Student: What does the starting design look like, and how does it sit? The target is a polymer-forming cytoskeletal protein from a Phycisphaerae bacterium, possibly just one domain, and the binder is an antibody Fv, numbered sequentially along each chain.

Target: MKEVRDNINGDQVISEPYELWGKITGDVRVIEGAKFYMRGAIYGDLLVEFGGRVHIYGHVSGNLHVFRGAKVINSGVISGNATNDGGRLYIDRDGQVLGKVKTDKKGETTFEPKDEIPDEYK

Starting design: VH: EVKLQESGAELVKPGASVKLSCKASGYTFTSYHMDWVKQRPGQGLEWIGNINPSSGNTNYNEKFKNKATLTVDTSSSTAYMQLSSLTSDDSAVYYCARLGESEENRPTFIYAFWGQGTSVTVSS VL: DIVMTQSQKFMSTSVGDRVSITCKASQNVFQFLSWYQQKPGKSPKPLIYWVSYRHTGVPDRFTGSRSGTDFTLTISNVQSEDLADYFCEQQGSFLPTFGAGTKLELK

Modelled complex:
């Protein structure tokens, strides 16, 4: 797994297993083949596309967009809105969305205790 | 225990350069950025920049990018900051600092470890 | 750059009092707001991270809170060892920035 502790300027595309401890200033797209552990900070939007999987522990200053075929667990802070357009979004007890949470296109959004995360989100 | 030991006080002439050091111990040096902070007498703190010891990559506050140069020597676990073209405005205490340990699987983004500070005095 | 404003440079207090030190951010910094204590001739010491979480070893009398972009460090039951300079700091953006500090003095 790629562990990134650097501070990165510019938009990023994540297509592989990836663990961010550092900071990205820009928008981040997570695509098929990625399992992204977001611990640090994204100063921008986070877009999780088909086949992307993300566990958010840290901070996204912009919006979270979850698309069809994506799976996201939020245990951290999303400062903008979270929009689920057909994907799966799980916001655990520690997870916060400071903006609005909106689910469209048969997306599945769950707000639940941390004790048991459904296997399909893993 | 994490310890950051800075070099001793500097008295320098205007226009000269000085190179400050920060020797780290008690943790894996290459696993954390080293940050540098300026404090002028009676004033607040200004972030100068940081360096990733494993890659050598640097980030600078725009105000300091033509003033400060950050380097590391990983074999000695030592970070360096060179200040160039010194003026009286550069008279300050300079700290090296490191972020604290993560909590709940994420960075706290608080500077938990600080050097003792290096006083730089630029006298004309 | 995000400007962190501590409008009071000095505050006078007595042992046993409750004092509140304020810090205002020019932009949203979210939860990435820290407080530091600095005594004369010493390096800054971490107090509070994520607005309200005490760093290891910090006494319970130190509490942090937020209302929008206004942040408050409250010291209950002030002790003589609490006489120091107090700074806020934000990392809600790439460039960390600090408040100018508030010096807490005994009357």
């Amino acid at each position: 797994m790629k562990e990134v502790r650097d501070n990165i300027n510019g938009d990023q595309v994540i297509s592989e297993p990836y663990e961010l401890w550092g900071k990205i200033t820009g928008d981040v797209r997570v695509i098929e083949g990625a399992k992204f552990y977001m611990r640090g900070a994204i100063y921008g939007d986070l877009l999780v596309e088909f086949g992307g999987r993300v566990h958010i522990y840290g901070h996204v200053s912009g919006n979270l967009h979850v698309f069809r075929g994506a799976k996201v667990i939020n245990s951290g802070v999303i400062s903008g809105n979270a929009t689920n357009d057909g994907g799966r979004l799980y916001i655990d007890r520690d997870g916060q969305v400071l903006g609005k949470v909106k689910t469209d296109k048969k997306g599945e959004t769950t707000f639940e205790p941390k004790d048991e995360i459904p296997d399909e989100y893993k | 225990e994490v310890k950051l030991q800075e070099s001793g006080a500097e008295l320098v002439k205007p226009g000269a350069s000085v190179k400050l050091s920060c020797k780290a111990s008690g943790y894996t040096f290459t696993s954390y950025h080293m940050d540098w902070v300026k404090q002028r007498p009676g004033q607040g703190l200004e972030w100068i920049g940081n360096i990733n010891p494993s890659s050598g990559n640097t980030n600078y506050n725009e105000k300091f990018k033509n003033k400060a140069t950050l380097t590391v020597d990983t074999s000695s676990s030592t970070a360096y900051m060179q200040l160039s073209s010194l003026t009286s405005d550069d008279s300050a205490v300079y700290y090296c600092a490191r972020l604290g340990e993560s909590e709940e699987n994420r960075p706290t983004f608080i500077y938990a470890f600080w050097g003792q500070g290096t006083s730089v005095t630029v006298s004309s | 750059d995000i400007v962190m404003t501590q409008s009071q440079k000095f505050m006078s207090t007595s042992v046993g009092d409750r004092v509140s030190i304020t810090c205002k951010a020019s932009q949203n910094v979210f939860q990435f707001l820290s407080w530091y204590q600095q005594k004369p001739g010493k390096s800054p010491k971490p107090l509070i991270y994520w607005v309200s979480y005490r760093h290891t070893g910090v006494p319970d009398r130190f509490t942090g809170s937020r209302s929008g972009t206004d942040f408050t460090l409250t010291i209950s039951n002030v002790q003589s060892e609490d006489l120091a300079d107090y700074f806020c700091e934000q990392q809600g953006s790439f460039l960390p920035t600090f408040g100018a500090g508030t010096k807490l003095e005994l009357k």

Tutor: It has no reliably placed position on the target. All structures and binding effects here are computed rather than measured, so they may be mistaken.

Student: What do heavy-chain F109L and light-chain S93A do in the first round?

Tutor: The pair ranks worse and is dropped. One edit removes an aromatic ring from CDR-H3, the other a hydroxyl from CDR-L3. With no dependable pose before or after, contacts cannot explain why.

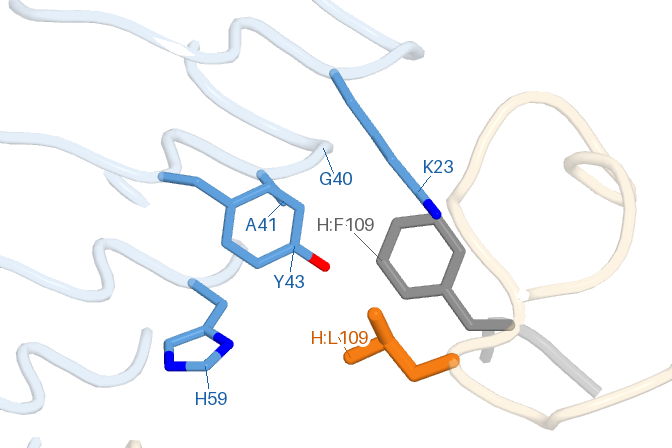
Heavy-chain F109L near target Lys23, Gly40 and Tyr43, with old side chains gray, new ones orange and target residues blue. Only one of the repeated predictions is pictured each time, with dashes for its possible hydrogen bonds; a bond that most other predictions lack is treated as absent in the text.

Student: And heavy-chain N52I with light-chain F94Y?

Tutor: These are also expected to hurt, so the starting design stays. CDR-H2 trades an amide for a hydrophobic branch and CDR-L3 gains a hydroxyl, but the placement remains too uncertain to interpret.

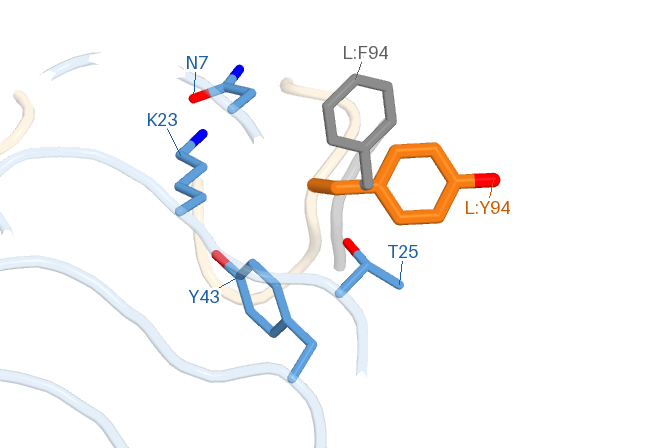
Light-chain F94Y near target Asn7, Lys23, Thr25 and Tyr43.

Student: What about heavy-chain H33N with light-chain F32Y and Q91H?

Tutor: Predicted binding is greatly improved, and all three carry forward. A well-defined pose appears. Heavy-chain Asn33 in CDR-H1 hydrogen-bonds to the backbone of target Arg5, and light-chain Tyr32 in CDR-L1 rests against target Ala41, Tyr43 and His59. Light-chain His91 in CDR-L3 packs against and hydrogen-bonds to target Lys23, while its backbone bonds to Tyr43. These polar pairings may help fix the orientation, though no edit can be credited alone.

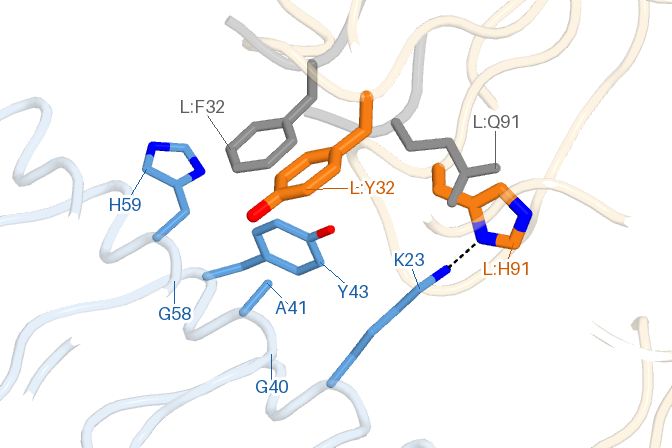
Light-chain F32Y and Q91H near target Lys23, Ala41, Tyr43 and His59.

Student: How do heavy-chain P107Q and light-chain G92W fare?

Tutor: They rank far worse than the best design so far, which stays. Heavy-chain Pro107 nestled against target Trp21, Arg39 and Gly40, and light-chain Gly92 grazed target Tyr43. Now the pose is uncertain. Glutamine may loosen a loop that proline stiffened, or tryptophan may be too large for glycine's place.

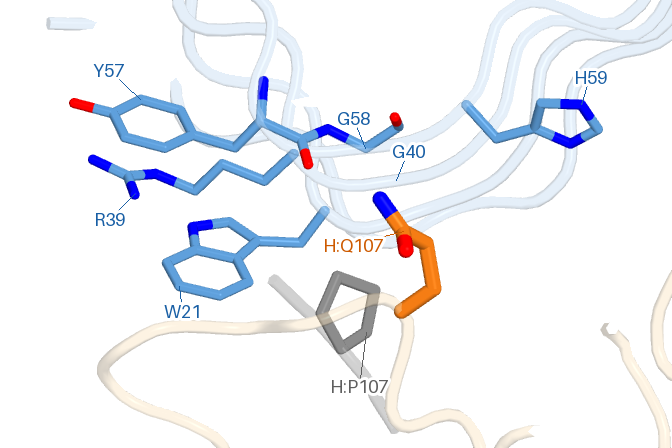
Heavy-chain P107Q, laid onto the earlier design's pose, near target Trp21, Arg39 and Gly40.

Student: Suppose CDR-H3 takes heavy-chain R106S and F109Y.

Tutor: That is predicted to destabilize the complex severely, and neither is kept. Heavy-chain Arg106 lay against target Arg39, and Phe109 against target Lys23; the variant has no clear placement. Serine probably lacks arginine's reach, and tyrosine's hydroxyl may be hard to accommodate.

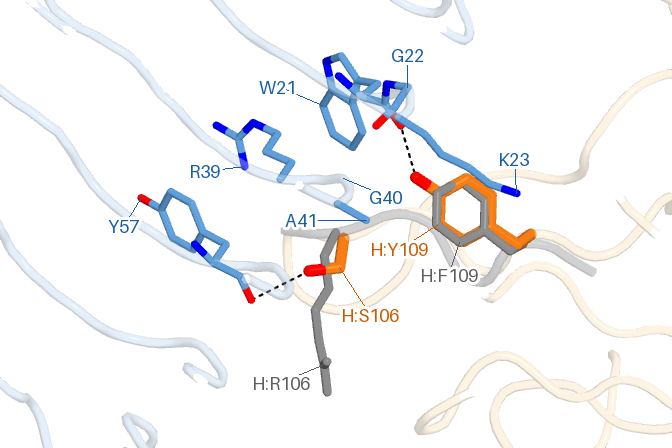
Heavy-chain F109Y and R106S near target Lys23, Arg39 and Tyr57.

Student: What happens with heavy-chain N59L plus light-chain Q31P and F94V?

Tutor: The set ranks far better and becomes the best design so far. Light-chain Gln31 only brushed target His59, whereas Pro31 packs against His59 and Val77. Light-chain position 94 switches from target Asn7 and Asn9 to Tyr43. Heavy-chain Leu59 in CDR-H2 touches target Asn7, as asparagine did.

Elsewhere, heavy-chain Arg106 gains a hydrogen bond to the backbone of target Tyr57, heavy-chain Phe109 reaches target Gly40, and light-chain Asn28 bonds to target Ser79. Heavy-chain Ser31 loses its backbone bond to target Arg5, and light-chain Phe30 leaves target Tyr43 and His59. The compact new light-chain residues may let the loops settle more snugly.

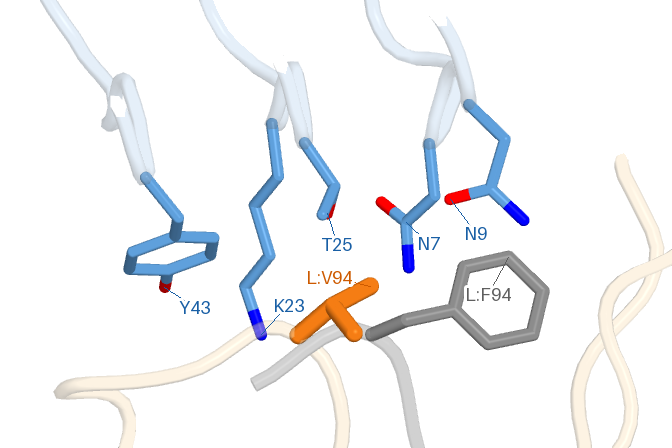
Light-chain F94V near target Asn7, Asn9 and Tyr43.

Student: What if heavy-chain L59N restores the asparagine, alongside heavy-chain E101D?

Tutor: Predicted binding is essentially unchanged, so Leu59 and Glu101 stay. Either residue at 59 touches target Asn7, and neither acid at 101 makes a lasting contact. This suggests the previous gain came mainly from the light-chain edits.

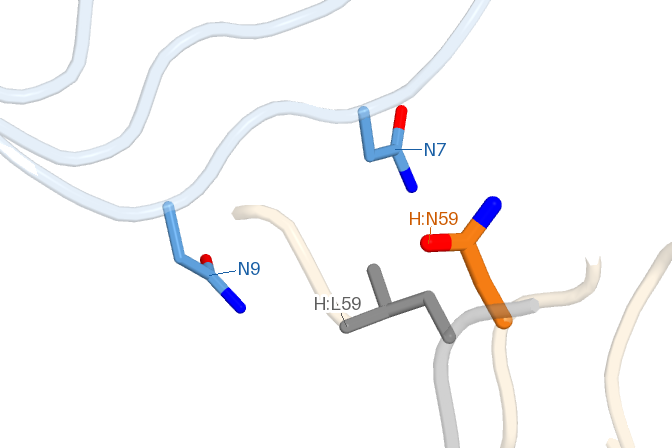
Heavy-chain L59N near target Asn7 and Asn9.

Student: Next come heavy-chain S55Y and R106V, with light-chain P31Y.

Tutor: They are expected to hurt badly and are discarded. Heavy-chain Val106 only skims target Arg39 and Tyr57, without arginine's hydrogen bond. Neither tyrosine finds a steady partner, whereas heavy-chain Ser55 grazed target Asp6 and light-chain Pro31 packed against target His59 and Val77. Light-chain Asn28, Phe30 and Tyr32 also lose contacts with target Ser79, Gln96 and Arg39, respectively, so the disruption seems to spread along CDR-L1.

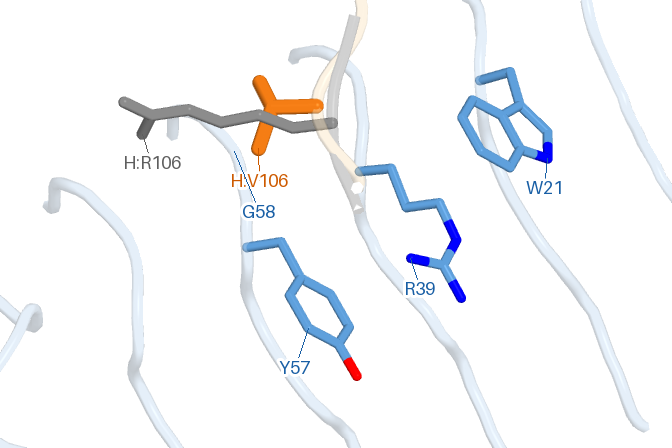
Heavy-chain R106V near target Arg39 and Tyr57.

Student: And heavy-chain N105S and R106L with light-chain S93R?

Tutor: Predicted binding is sharply reduced, so none is retained. Heavy-chain Asn105 bonded to target Arg39 through both side chain and backbone, and packed against Tyr57. Heavy-chain Arg106 engaged the same pair, while the backbone of light-chain Ser93 bonded to target Tyr43. No trustworthy pose remains. Serine may be too short at 105, leucine's side chain cannot hydrogen-bond, and arginine may crowd position 93.

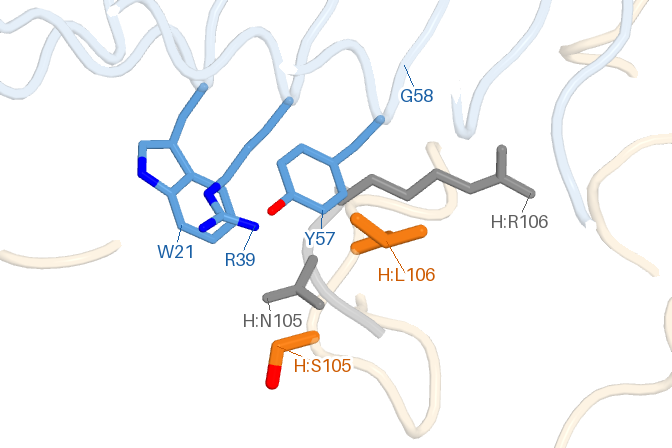
Heavy-chain R106L and N105S near target Arg39 and Tyr57.

Student: How about heavy-chain F109L again, with light-chain N28S and Y32I?

Tutor: This ranks much worse and is set aside. The pose becomes uncertain, leaving no clear replacement for heavy-chain Phe109 against target Lys23 and Gly40, or light-chain Asn28's bond to target Ser79. Light-chain Tyr32 had packed against target Gly40 and His59 and bonded to the backbone of Arg39 and Gly40. Glycine leaves the backbone exposed, which plausibly suits flat rings better than branched side chains.

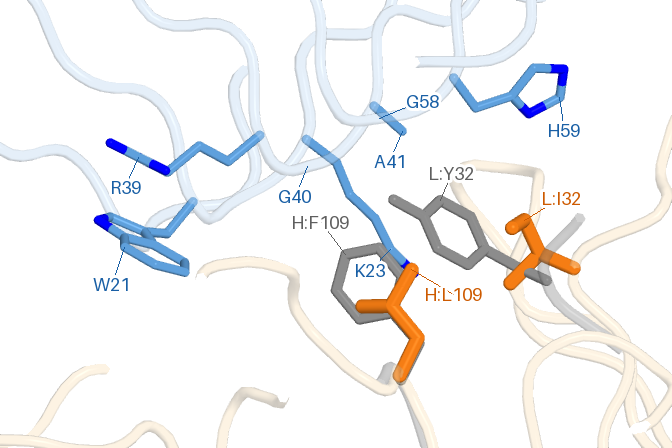
Light-chain Y32I and heavy-chain F109L, laid onto the earlier design's pose, near target Lys23, Arg39, Gly40 and His59.

Student: What do light-chain F30G and Y32S do?

Tutor: They are predicted to destabilize the complex greatly and are not kept. Phe30 covered target Val77 and Gln96, while Gly30 merely brushes His59, Ser79 and Leu98. Ser32 bonds to target His59 but lacks tyrosine's backbone bonds. Heavy-chain Asn105 and Arg106 lose hydrogen bonds too, and Leu59 leaves target Asn7. New packing, heavy-chain Pro107 on target Gly58 and light-chain Trp50 on target Val77, apparently cannot replace the two rings.

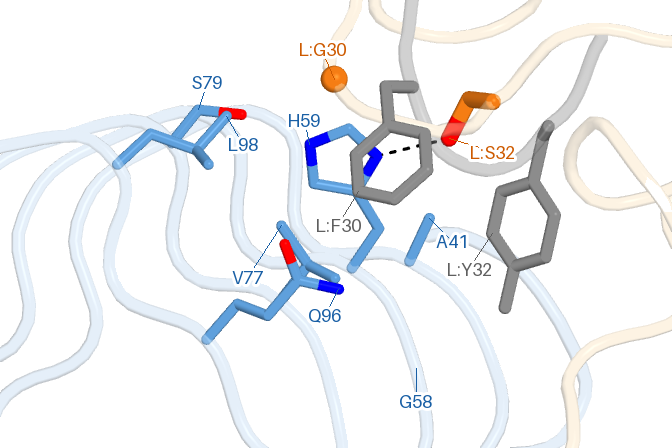
Light-chain Y32S and F30G near target His59, Val77 and Gln96.

Student: And light-chain H91K with V94A?

Tutor: These are expected to help, and both join the best design so far. Ala94 touches target Thr25 as well as Tyr43, perhaps because a smaller side chain sits closer to the strands. Lys91 keeps the backbone bond to target Tyr43 but gives up histidine's contacts with Lys23, which therefore seem dispensable. The contacts show no benefit from lysine itself.

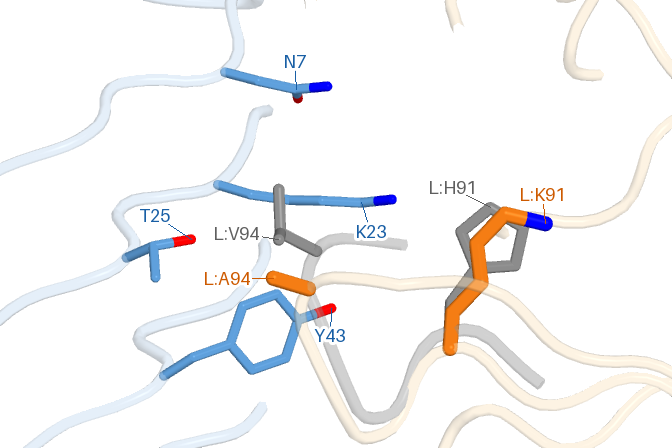
Light-chain V94A and H91K near target Lys23, Thr25 and Tyr43.

Student: What about heavy-chain R106Y with light-chain N28I and A94L?

Tutor: They rank far worse and are dropped. The pose shifts, and heavy-chain Tyr106 packs against target Tyr57, Ser75 and Asp94, bonding to Asp94 instead of the Tyr57 backbone. Light-chain Ile28 loses target Ser79 and Leu98, and Leu94 keeps Tyr43 but not Thr25. The heavy chain gains bonds to target Arg5 and Asn7, but its Pro107 leaves target Trp21 and Gly40, and its Phe109 leaves Lys23. That central packing probably matters more.

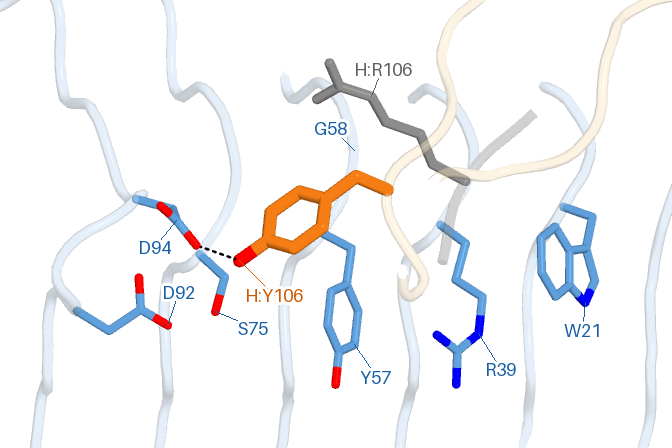
Heavy-chain R106Y near target Arg39, Tyr57, Ser75 and Asp94.

Student: And heavy-chain S102T with light-chain N28S and F30P?

Tutor: Predicted binding is greatly reduced, so these are left out. Heavy-chain Thr102 touches target Trp21 as serine did. Light-chain Ser28, perhaps too short, loses target Ser79 and Leu98, and Pro30 meets His59 instead of Val77 and Gln96. The binder moves, gaining CDR-H2 contacts with target Asp6 and Asn7 but losing CDR-H3 contacts with Trp21, Arg39 and Tyr57.

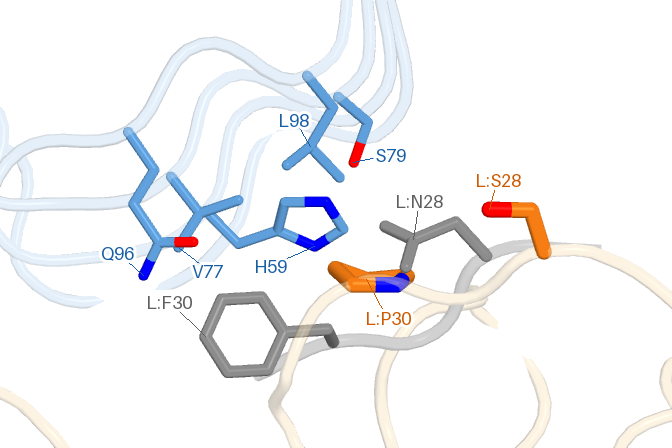
Light-chain F30P and N28S near target His59, Val77, Ser79 and Gln96.

Student: Which design comes out best overall?

Tutor: The one with heavy-chain H33N and N59L and light-chain Q31P, F32Y, Q91K and F94A. It ranks far better than the start and has a confidently predicted interface.

Final design: VH: EVKLQESGAELVKPGASVKLSCKASGYTFTSYNMDWVKQRPGQGLEWIGNINPSSGNTLYNEKFKNKATLTVDTSSSTAYMQLSSLTSDDSAVYYCARLGESEENRPTFIYAFWGQGTSVTVSS VL: DIVMTQSQKFMSTSVGDRVSITCKASQNVFPYLSWYQQKPGKSPKPLIYWVSYRHTGVPDRFTGSRSGTDFTLTISNVQSEDLADYFCEQKGSALPTFGAGTKLELK

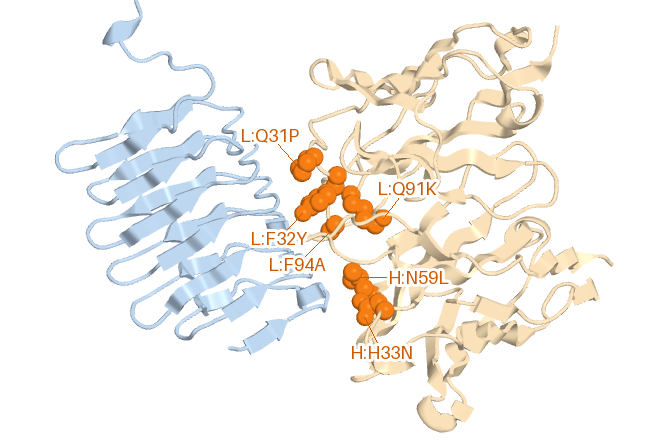
The whole final complex, with the target pale blue, the binder pale orange and side chains that differ from the start as orange spheres.

Student: So what does this target want from a binder?

Tutor: The predictions favor a close fit to the target loops around Trp21, Arg39, Gly40, Tyr57 and His59. On the heavy chain, that means polar Asn105 and long Arg106 for hydrogen bonds, with Pro107 and Phe109 for packing. Heavy-chain Asn52 bonds to target Asp6, while positions 59 and 101 seem tolerant.

On the light chain, they favor an amide at 28 for target Ser79, an aromatic ring at 30 and proline at 31 against Val77, and tyrosine at 32 to reach the target backbone. A small residue at 94 suits target Thr25 and Tyr43, with the backbone at 91 and 93 bonding to Tyr43.

Since edits came in groups, these preferences are inferences. The predictions argue against removing the CDR-L1 rings, replacing heavy-chain Arg106, adding bulk at light-chain 92 to 94, or trading central CDR-H3 contacts for bonds near target Asp6 and Asn7.